The target was a bacterial acyl carrier protein: MNERNNLSNTSNAANDNVVLADLGTMIREVIGEEWAEDVPIEMETSFAKDLELESIEFVALAERLKEKFGKEVDFAGWLGSMELEQILQLRVGQLVEFIVRCNSASPTA

The starting binder was a nanobody, numbered here sequentially rather than by an antibody scheme: DVQLQASGGGSVQAGGSLRLSCVASQNIFRFIAVGWYRQVPGSQRERVALIFRETAHYAGSVEGRFTISRDNAKNSIYLQMNNLKPEDSAVYYCRAIRRSSYWGQGTQVTVSS

Folding the sequences together gives this model.
């Protein structure tokens, strides 16, 4: 497959941008603090280091992800498969990619 | 809690410069973000400049004219404002973010034609 004729690759890149925007909204809502509206949330943004999210915010985010993307996006299970060090270094972009993979793996949904 | 003391405002003619300073009252050096905001009566407070992830971000209206910096040793945040315009007139508030948001009391900047 060549890159010029692969509209699915273009759709995935555009889908990444849409998913990132949706995640940004959800993340700001689960932080629930006024400052979150002013901080950029990008693919390289770290949940723990940059945003200082803790377990309660991750639980809240998991619930919103289920509501938005359905049961196929099992964020809690995905986090449960990681070592603590991986979670501490987790970036927003890794979650974007996870969501996109989950949506791609459910062709009947 | 963290208290922020803003200073450096004043009156200046268009084209002039001012440097705003903001000193934190407590020994807290690990802000995830620091910034400057401004507000004119009847308008929402707007972000002017913010340092986040070691990168400075600016409102389009001030880009190239304003520079934000921080000095962790002095527990201070600065805003260098060059080529000032009458539309830059506002109360300027410093802000520091670590788990919650801390605001300075504001310093008035007035730019006359």
């Amino acid at each position: 497959m060549n890159e010029r004729n692969n509209l699915s690759n273009t759709s995935n890149a555009a889908n990444d941008n849409v998913v990132l925007a949706d995640l940004g909204t959800m993340i700001r809502e689960v932080i629930g603090e006024e400052w979150a509206e002013d901080v950029p949330i990008e693919m390289e943004t770290s949940f723990a280091k940059d945003l200082e999210l803790e377990s309660i915010e991750f639980v809240a985010l998991a619930e919103r992800l289920k509501e938005k993307f359905g049961k196929e996006v099992d964020f809690a299970g995905w986090l449960g498969s990681m070592e603590l060090e991986q979670i501490l270094q987790l970036r927003v972009g890794q979650l974007v990619e996870f969501i996109v993979r989950c949506n791609s793996a459910s062709p009947t949904a | 809690d963290v208290q922020l003391q803003a200073s450096g405002g004043g009156s200046v003619q268009a084209g002039g410069s001012l440097r705003l300073s903001c000193v934190a009252s407590q020994n807290i050096f690990r802000f995830i973000a620091v910034g400057w905001y401004r507000q004119v009566p009847g308008s929402q407070r707007e972000r002017v400049a913010l340092i986040f992830r070691e990168t400075a971000h600016y409102a389009g209206s001030v880009e190239g004219r304003f520079t934000i910096s921080r000095d962790n040793a002095k527990n201070s945040i600065y805003l260098q404002m060059n080529n000032l315009k009458p539309e830059d007139s506002a109360v300027y508030y410093c802000r520091a973010i670590r788990r919650s948001s801390y605001w300075g009391q504001g310093t008035q900047v007035t730019v006359s034609s």

The site was an acidic stretch of helices and loops, where the target's Asp38, Glu42, Glu44, Asp50 and Glu52 lay among the less polar Trp35, Val39, Pro40 and Leu51. The nanobody met it with all three CDRs and framework residues Tyr37 and Arg47. Every structure and binding effect below was computed, not measured.

## Candidate 1

Ile32 to Pro replaced a CDR1 side chain that lay against target Trp35, Asp50 and Glu52. The predicted effect was unfavorable for binding, and the swap was dropped. No reliable pose emerged; the short proline ring probably covered less of this surface.

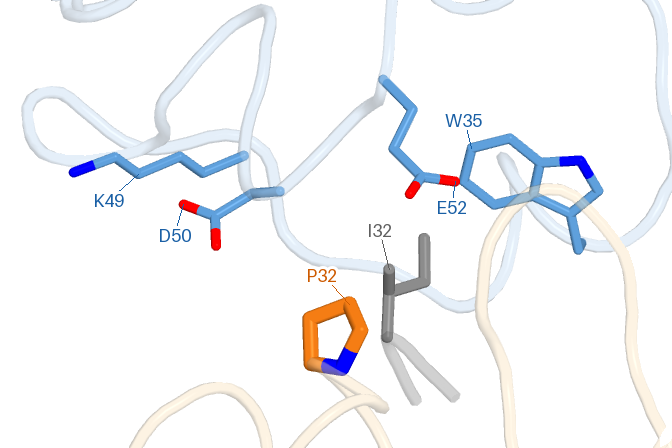
Ile32 to Pro near target Trp35, Asp50 and Glu52, with the old side chain gray, the new one orange and target residues blue. Only one of the repeated predictions is pictured each time, with dashes for its possible hydrogen bonds; the text goes by what most predictions agree on, which may be fewer bonds.

## Candidate 2

Ile32 to Pro returned with Ala33 to Phe and Thr55 to Arg, at two positions lacking steady target contact. Predicted binding improved greatly, and this became the working design. Pro32 touched only target Asp50, Phe33 nestled against target Val39, Pro40 and Leu51, and Arg55 formed salt bridges with target Glu42 and Glu44. Hydrophobic burial and charge pairing could both have helped.

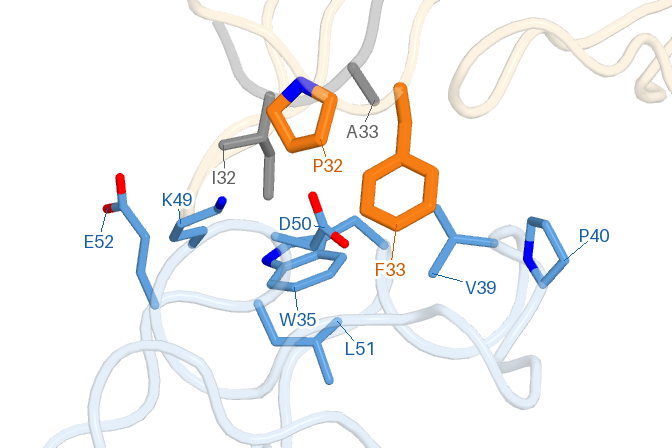
Ile32 to Pro and Ala33 to Phe near target Val39, Pro40, Asp50 and Leu51.

## Candidate 3

Phe33 to Arg altered that hydrophobic contact, Arg98 to Leu removed a salt bridge to target Glu52, and Ser101 to Thr changed a residue grazing target Trp35. In silico, the set looked like a major downgrade. The binder had no dependable placement, perhaps from burying one charge and losing another.

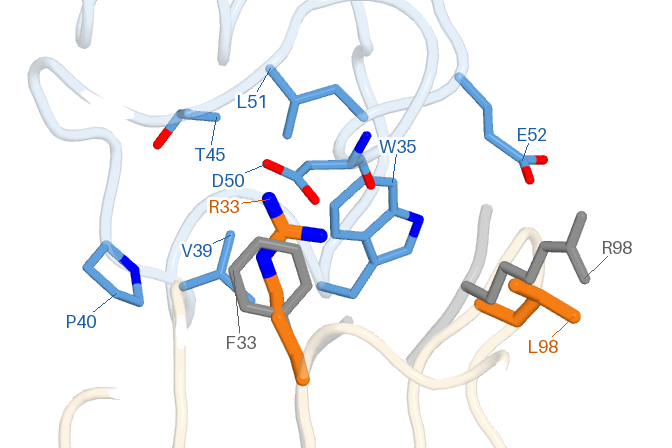
Phe33 to Arg and Arg98 to Leu, overlaid on the earlier pose near target Val39, Leu51 and Glu52.

## Candidate 4

Arg98 to Ser changed only the CDR3 residue paired with target Glu52. It seemed to diminish predicted affinity sharply. The pose became uncertain, suggesting that this glutamate needed a long, positive partner.

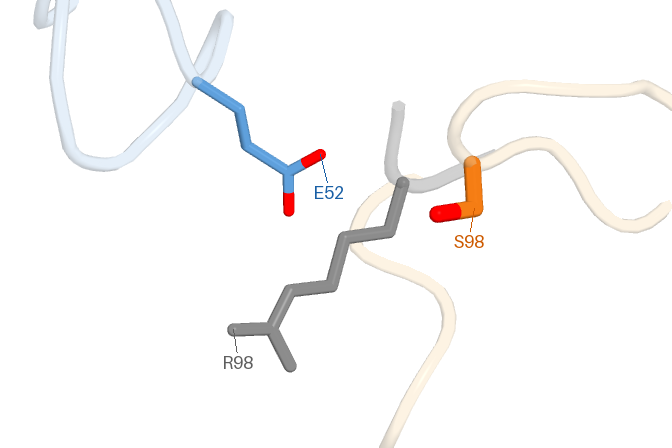
Arg98 to Ser beside target Glu52.

## Candidate 5

Phe52 to His changed a CDR2 ring resting on target Pro40, Thr45 and Asp50, while Arg55 to Ser gave up salt bridges to target Glu42 and Glu44. The predicted verdict was improvement, and both swaps entered the working design. His52 kept the Pro40 and Asp50 contacts and hydrogen-bonded to Thr45; Ser55 only brushed the glutamates. A smaller, more polar ring may have suited this spot, and the Arg55 bridges appeared dispensable.

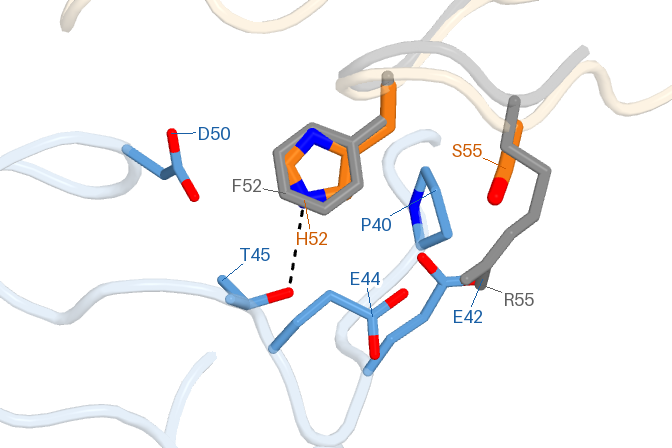
Phe52 to His and Arg55 to Ser near target Pro40, Glu42, Glu44 and Thr45.

## Candidate 6

Leu50 to Val shortened a side chain touching target Pro40, and His52 to Arg replaced the partner of target Thr45. The computed effect was strongly unfavorable. No convincing complex formed; valine may have fallen short, or arginine may have crowded the interface.

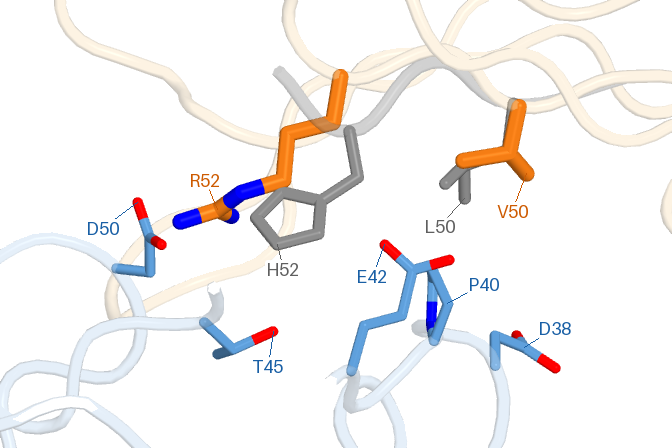
Leu50 to Val and His52 to Arg, overlaid on the earlier pose near target Pro40 and Thr45.

## Candidate 7

Phe33 to Asp, Leu50 to Val and Ile97 to Trp changed residues covering the target's hydrophobic patch, the first two at Pro40 and the third at Trp35. Predicted binding fell steeply, with no trustworthy pose. Aspartate seemed ill suited to a nonpolar spot ringed by acids, though any of the three could have contributed.

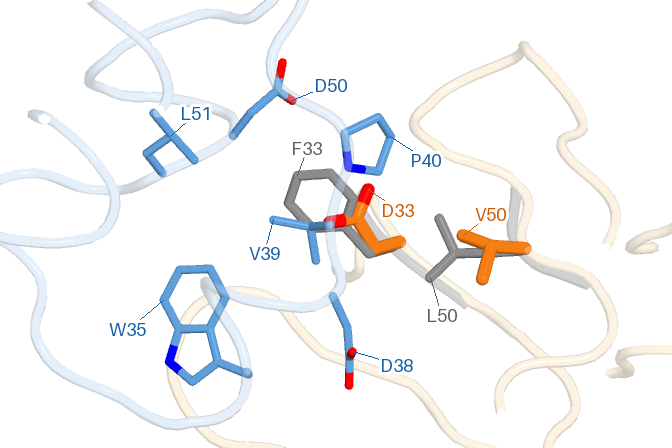
Phe33 to Asp and Leu50 to Val, overlaid on the earlier pose near target Val39, Pro40 and Leu51.

## Candidate 8

Phe33 to Val, alone, shrank the side chain spanning target Val39, Pro40 and Leu51. In silico, it looked like a large step down. Val33 reached only Val39, and the binder's His52 lost its hold on target Thr45 and Asp50. Hydrophobicity apparently was not enough without the ring's reach.

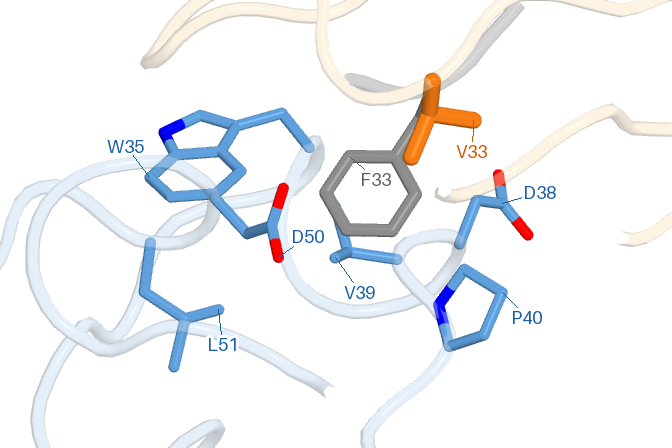
Phe33 to Val near target Val39, Pro40 and Leu51.

## Candidate 9

Ser100 to Leu enlarged a CDR3 residue that skimmed target Trp35. It seemed to reduce predicted affinity. Leu100 made no closer contact, and the binder's Arg99 gained a hydrogen bond to the backbone of target Glu52, so the contacts did not explain the decline.

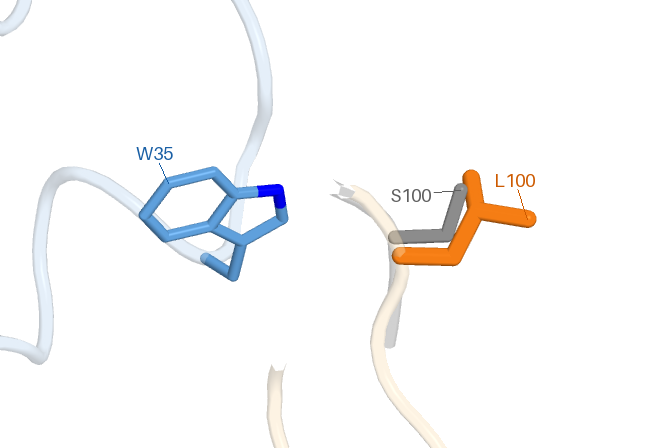
Ser100 to Leu beside target Trp35.

## Candidate 10

Pro32 to Asn and Ile97 to Glu put polar groups where the binder touched target Asp50 and Trp35, respectively. The predicted verdict was severe impairment. The pose was unresolved, plausibly because glutamate traded nonpolar packing for a negative charge facing an acidic surface, although Asn32 was not tested separately.

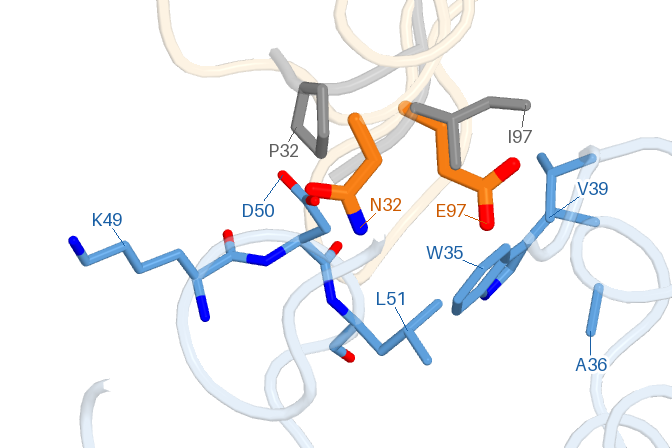
Pro32 to Asn and Ile97 to Glu, overlaid on the earlier pose near target Trp35 and Asp50.

## Candidate 11

Phe33 to Leu removed the ring from the hydrophobic patch, Arg53 to Asn removed a salt bridge to target Asp50, and Ser55 to Tyr added bulk near target Glu42 and Glu44. The modelled effect was highly unfavorable. No firm pose remained, possibly reflecting the loss of both packing and charge pairing.

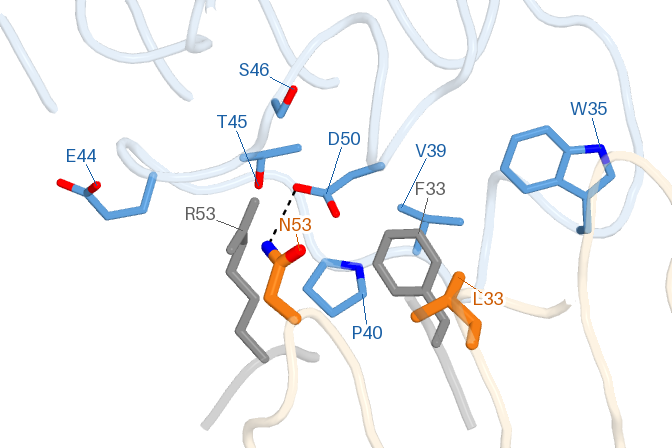
Phe33 to Leu and Arg53 to Asn near target Val39, Pro40, Glu44 and Asp50.

## Candidate 12

Phe33 to Val was paired with His57 to Tyr, whose histidine touched target Pro40 and hydrogen-bonded to target Glu42. Predicted binding was much reduced. Tyr57 preserved both interactions, while Val33 again reached only target Val39, making valine the likelier cause.

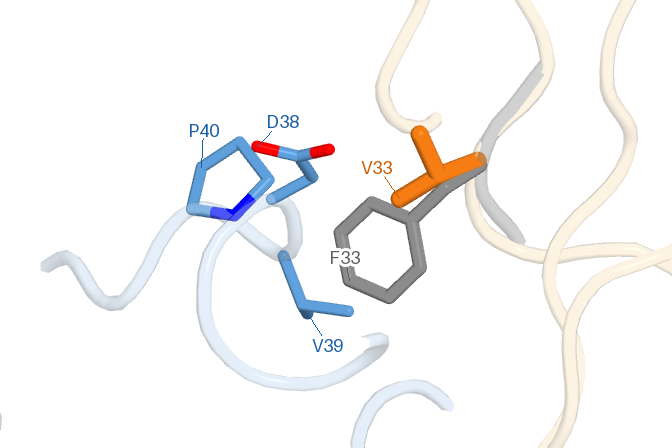
Phe33 to Val near target Asp38, Val39 and Pro40, with the old binder overlaid on the new pose.

## Candidate 13

Leu50 to Phe placed a larger side chain at the contact with target Pro40. In silico, this was a substantial downgrade. Phe50 still met Pro40, but binder Phe33 lost target Leu51, His52 lost its bond to target Thr45, and His57 left Pro40. Despite new contacts elsewhere, the ring probably displaced its neighbors.

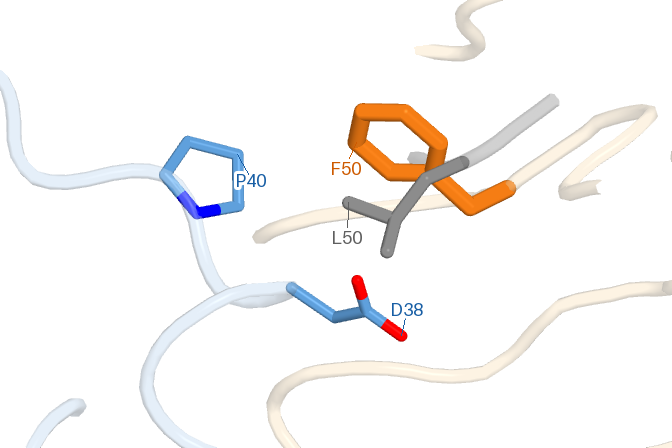
Leu50 to Phe near target Asp38 and Pro40.

## Candidate 14

Phe33 to Val came with Arg53 to Gly, which deleted a side chain contacting target Glu44 and Asp50. The pair seemed to weaken predicted affinity greatly. Valine alone had retained a pose and this candidate did not, hinting that Arg53 helped position the binder.

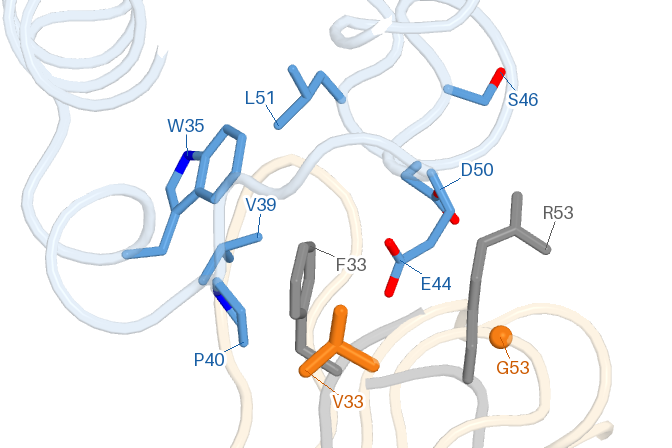
Phe33 to Val and Arg53 to Gly near target Val39, Pro40, Glu44 and Asp50.

## Candidate 15

Leu50 to Glu changed the contact with target Pro40, and Ser55 to Leu the light touch on target Glu42 and Glu44. Arg99 to Gln replaced a residue lying against target Glu52, its backbone hydrogen-bonded to target Trp35. The predicted verdict was heavy impairment, without a credible pose. Making the binder more negative probably suited this acidic site poorly.

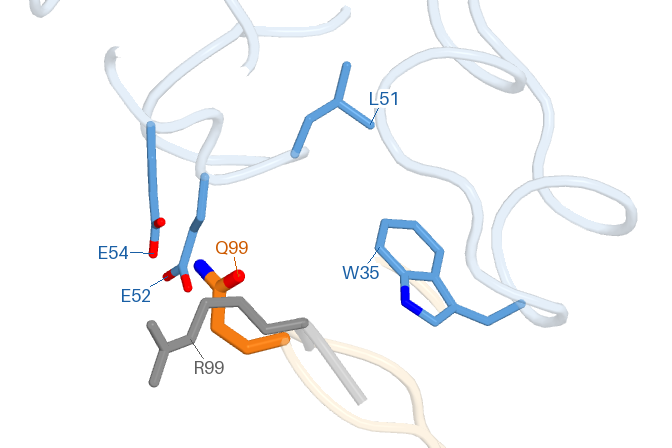
Arg99 to Gln, overlaid on the earlier pose near target Trp35, Glu52 and Glu54.

## Candidate 16

His57 to Asn shortened the partner of target Pro40 and Glu42, while Arg95 to Met neutralized a residue that lay on target Trp35 and paired with target Asp38. The computed effect was very unfavorable. Asn57 hardly reached its partners and Met95 held no steady contact, so either loss could have been responsible.

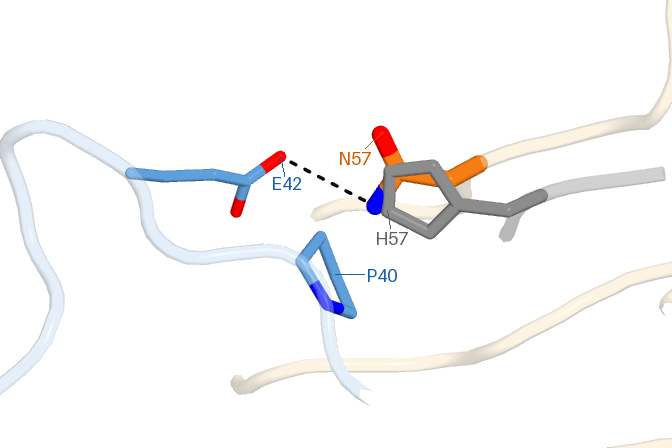
His57 to Asn near target Pro40 and Glu42.

## Candidate 17

His52 to Phe restored the original ring in place of the partner of target Thr45, and Ile97 to Leu reshaped the contact with target Trp35. Predicted binding dropped sharply, and no reliable pose was found. Earlier designs had accommodated Phe52, so isoleucine's shape may have mattered, but the swaps were not separated.

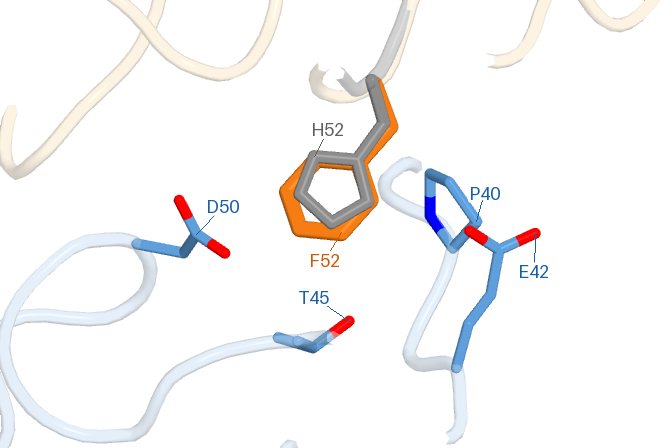
His52 to Phe, overlaid on the earlier pose near target Pro40, Thr45 and Asp50.

## Candidate 18

His52 to Ser removed the ring that touched target Pro40 and Asp50 and hydrogen-bonded to target Thr45. In silico, it looked like an upgrade, and it joined the working design. Ser52 merely grazed target Pro40 and Glu42, but binder Phe33 and Arg53 now packed against target Asp50, and Ile97 reached target Val39. The smaller residue probably let its neighbors settle closer.

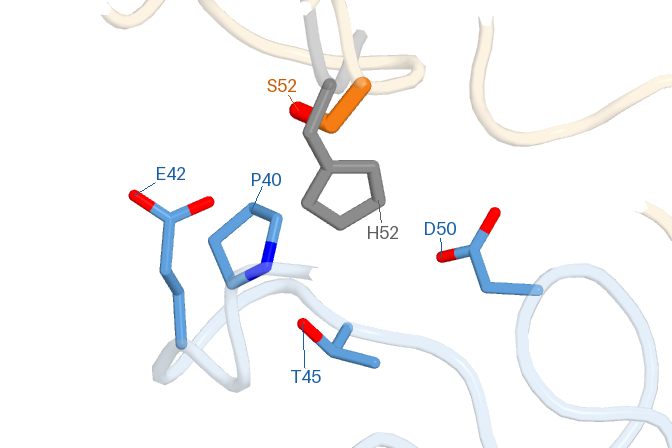
His52 to Ser near target Pro40, Glu42, Thr45 and Asp50.

## Candidate 19

Arg53 to His replaced a residue that salt-bridged target Asp50 and hydrogen-bonded to the backbone of target Glu44. It seemed to diminish predicted affinity and was not kept. His53 made only glancing contact with target Lys49 and Asp50, presumably being too short and too weakly charged.

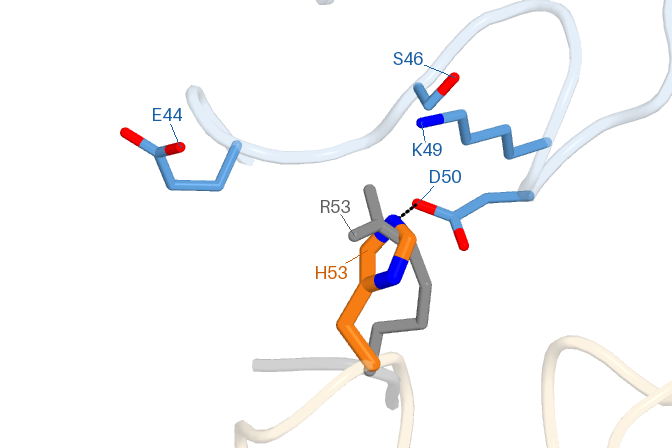
Arg53 to His near target Glu44, Lys49 and Asp50.

## What the target wanted

The best design was candidate 18: DVQLQASGGGSVQAGGSLRLSCVASQNIFRFPFVGWYRQVPGSQRERVALISRESAHYAGSVEGRFTISRDNAKNSIYLQMNNLKPEDSAVYYCRAIRRSSYWGQGTQVTVSS

It carried Ile32 to Pro, Ala33 to Phe, Phe52 to Ser and Thr55 to Ser. Its modelled interface was confident, and its predicted binding far exceeded that of the start.

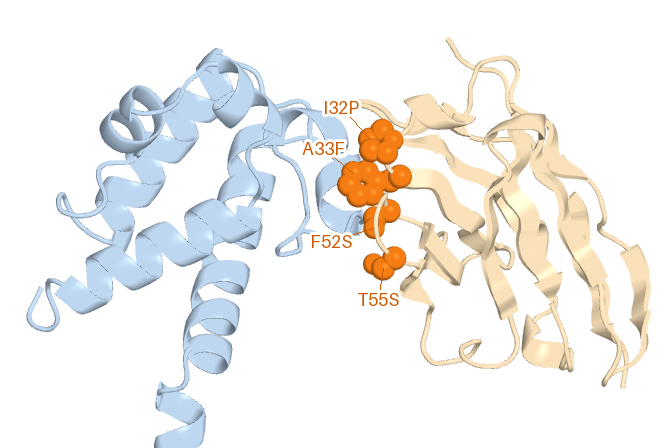
The final complex, with the target pale blue, the binder pale orange and side chains differing from the start as orange spheres.

The predictions favored a fitted hydrophobic center on the binder: a large aromatic at 33 over target Val39, Pro40 and Leu51, leucine at 50 against target Pro40, and isoleucine at 97 on target Trp35 and Val39. Around it they favored arginines, at 53 for target Asp50, 98 for Glu52, 95 for Glu34 and Asp38, and 99 for Glu52 and Glu57. Single swaps supported the choices at 33, 50, 53 and 98; those at 95, 97 and 99 rested on combined swaps. Binder Tyr37 and Arg47 held target Asp38, and His57 bonded to target Glu42.

Small serine was preferred at 52 and sufficed at 55, while Pro32 was only seen to work alongside Phe33. The predictions argued against shrinking position 33, enlarging 50 or 100, removing the paired arginines, or bringing acidic side chains toward this already acidic surface.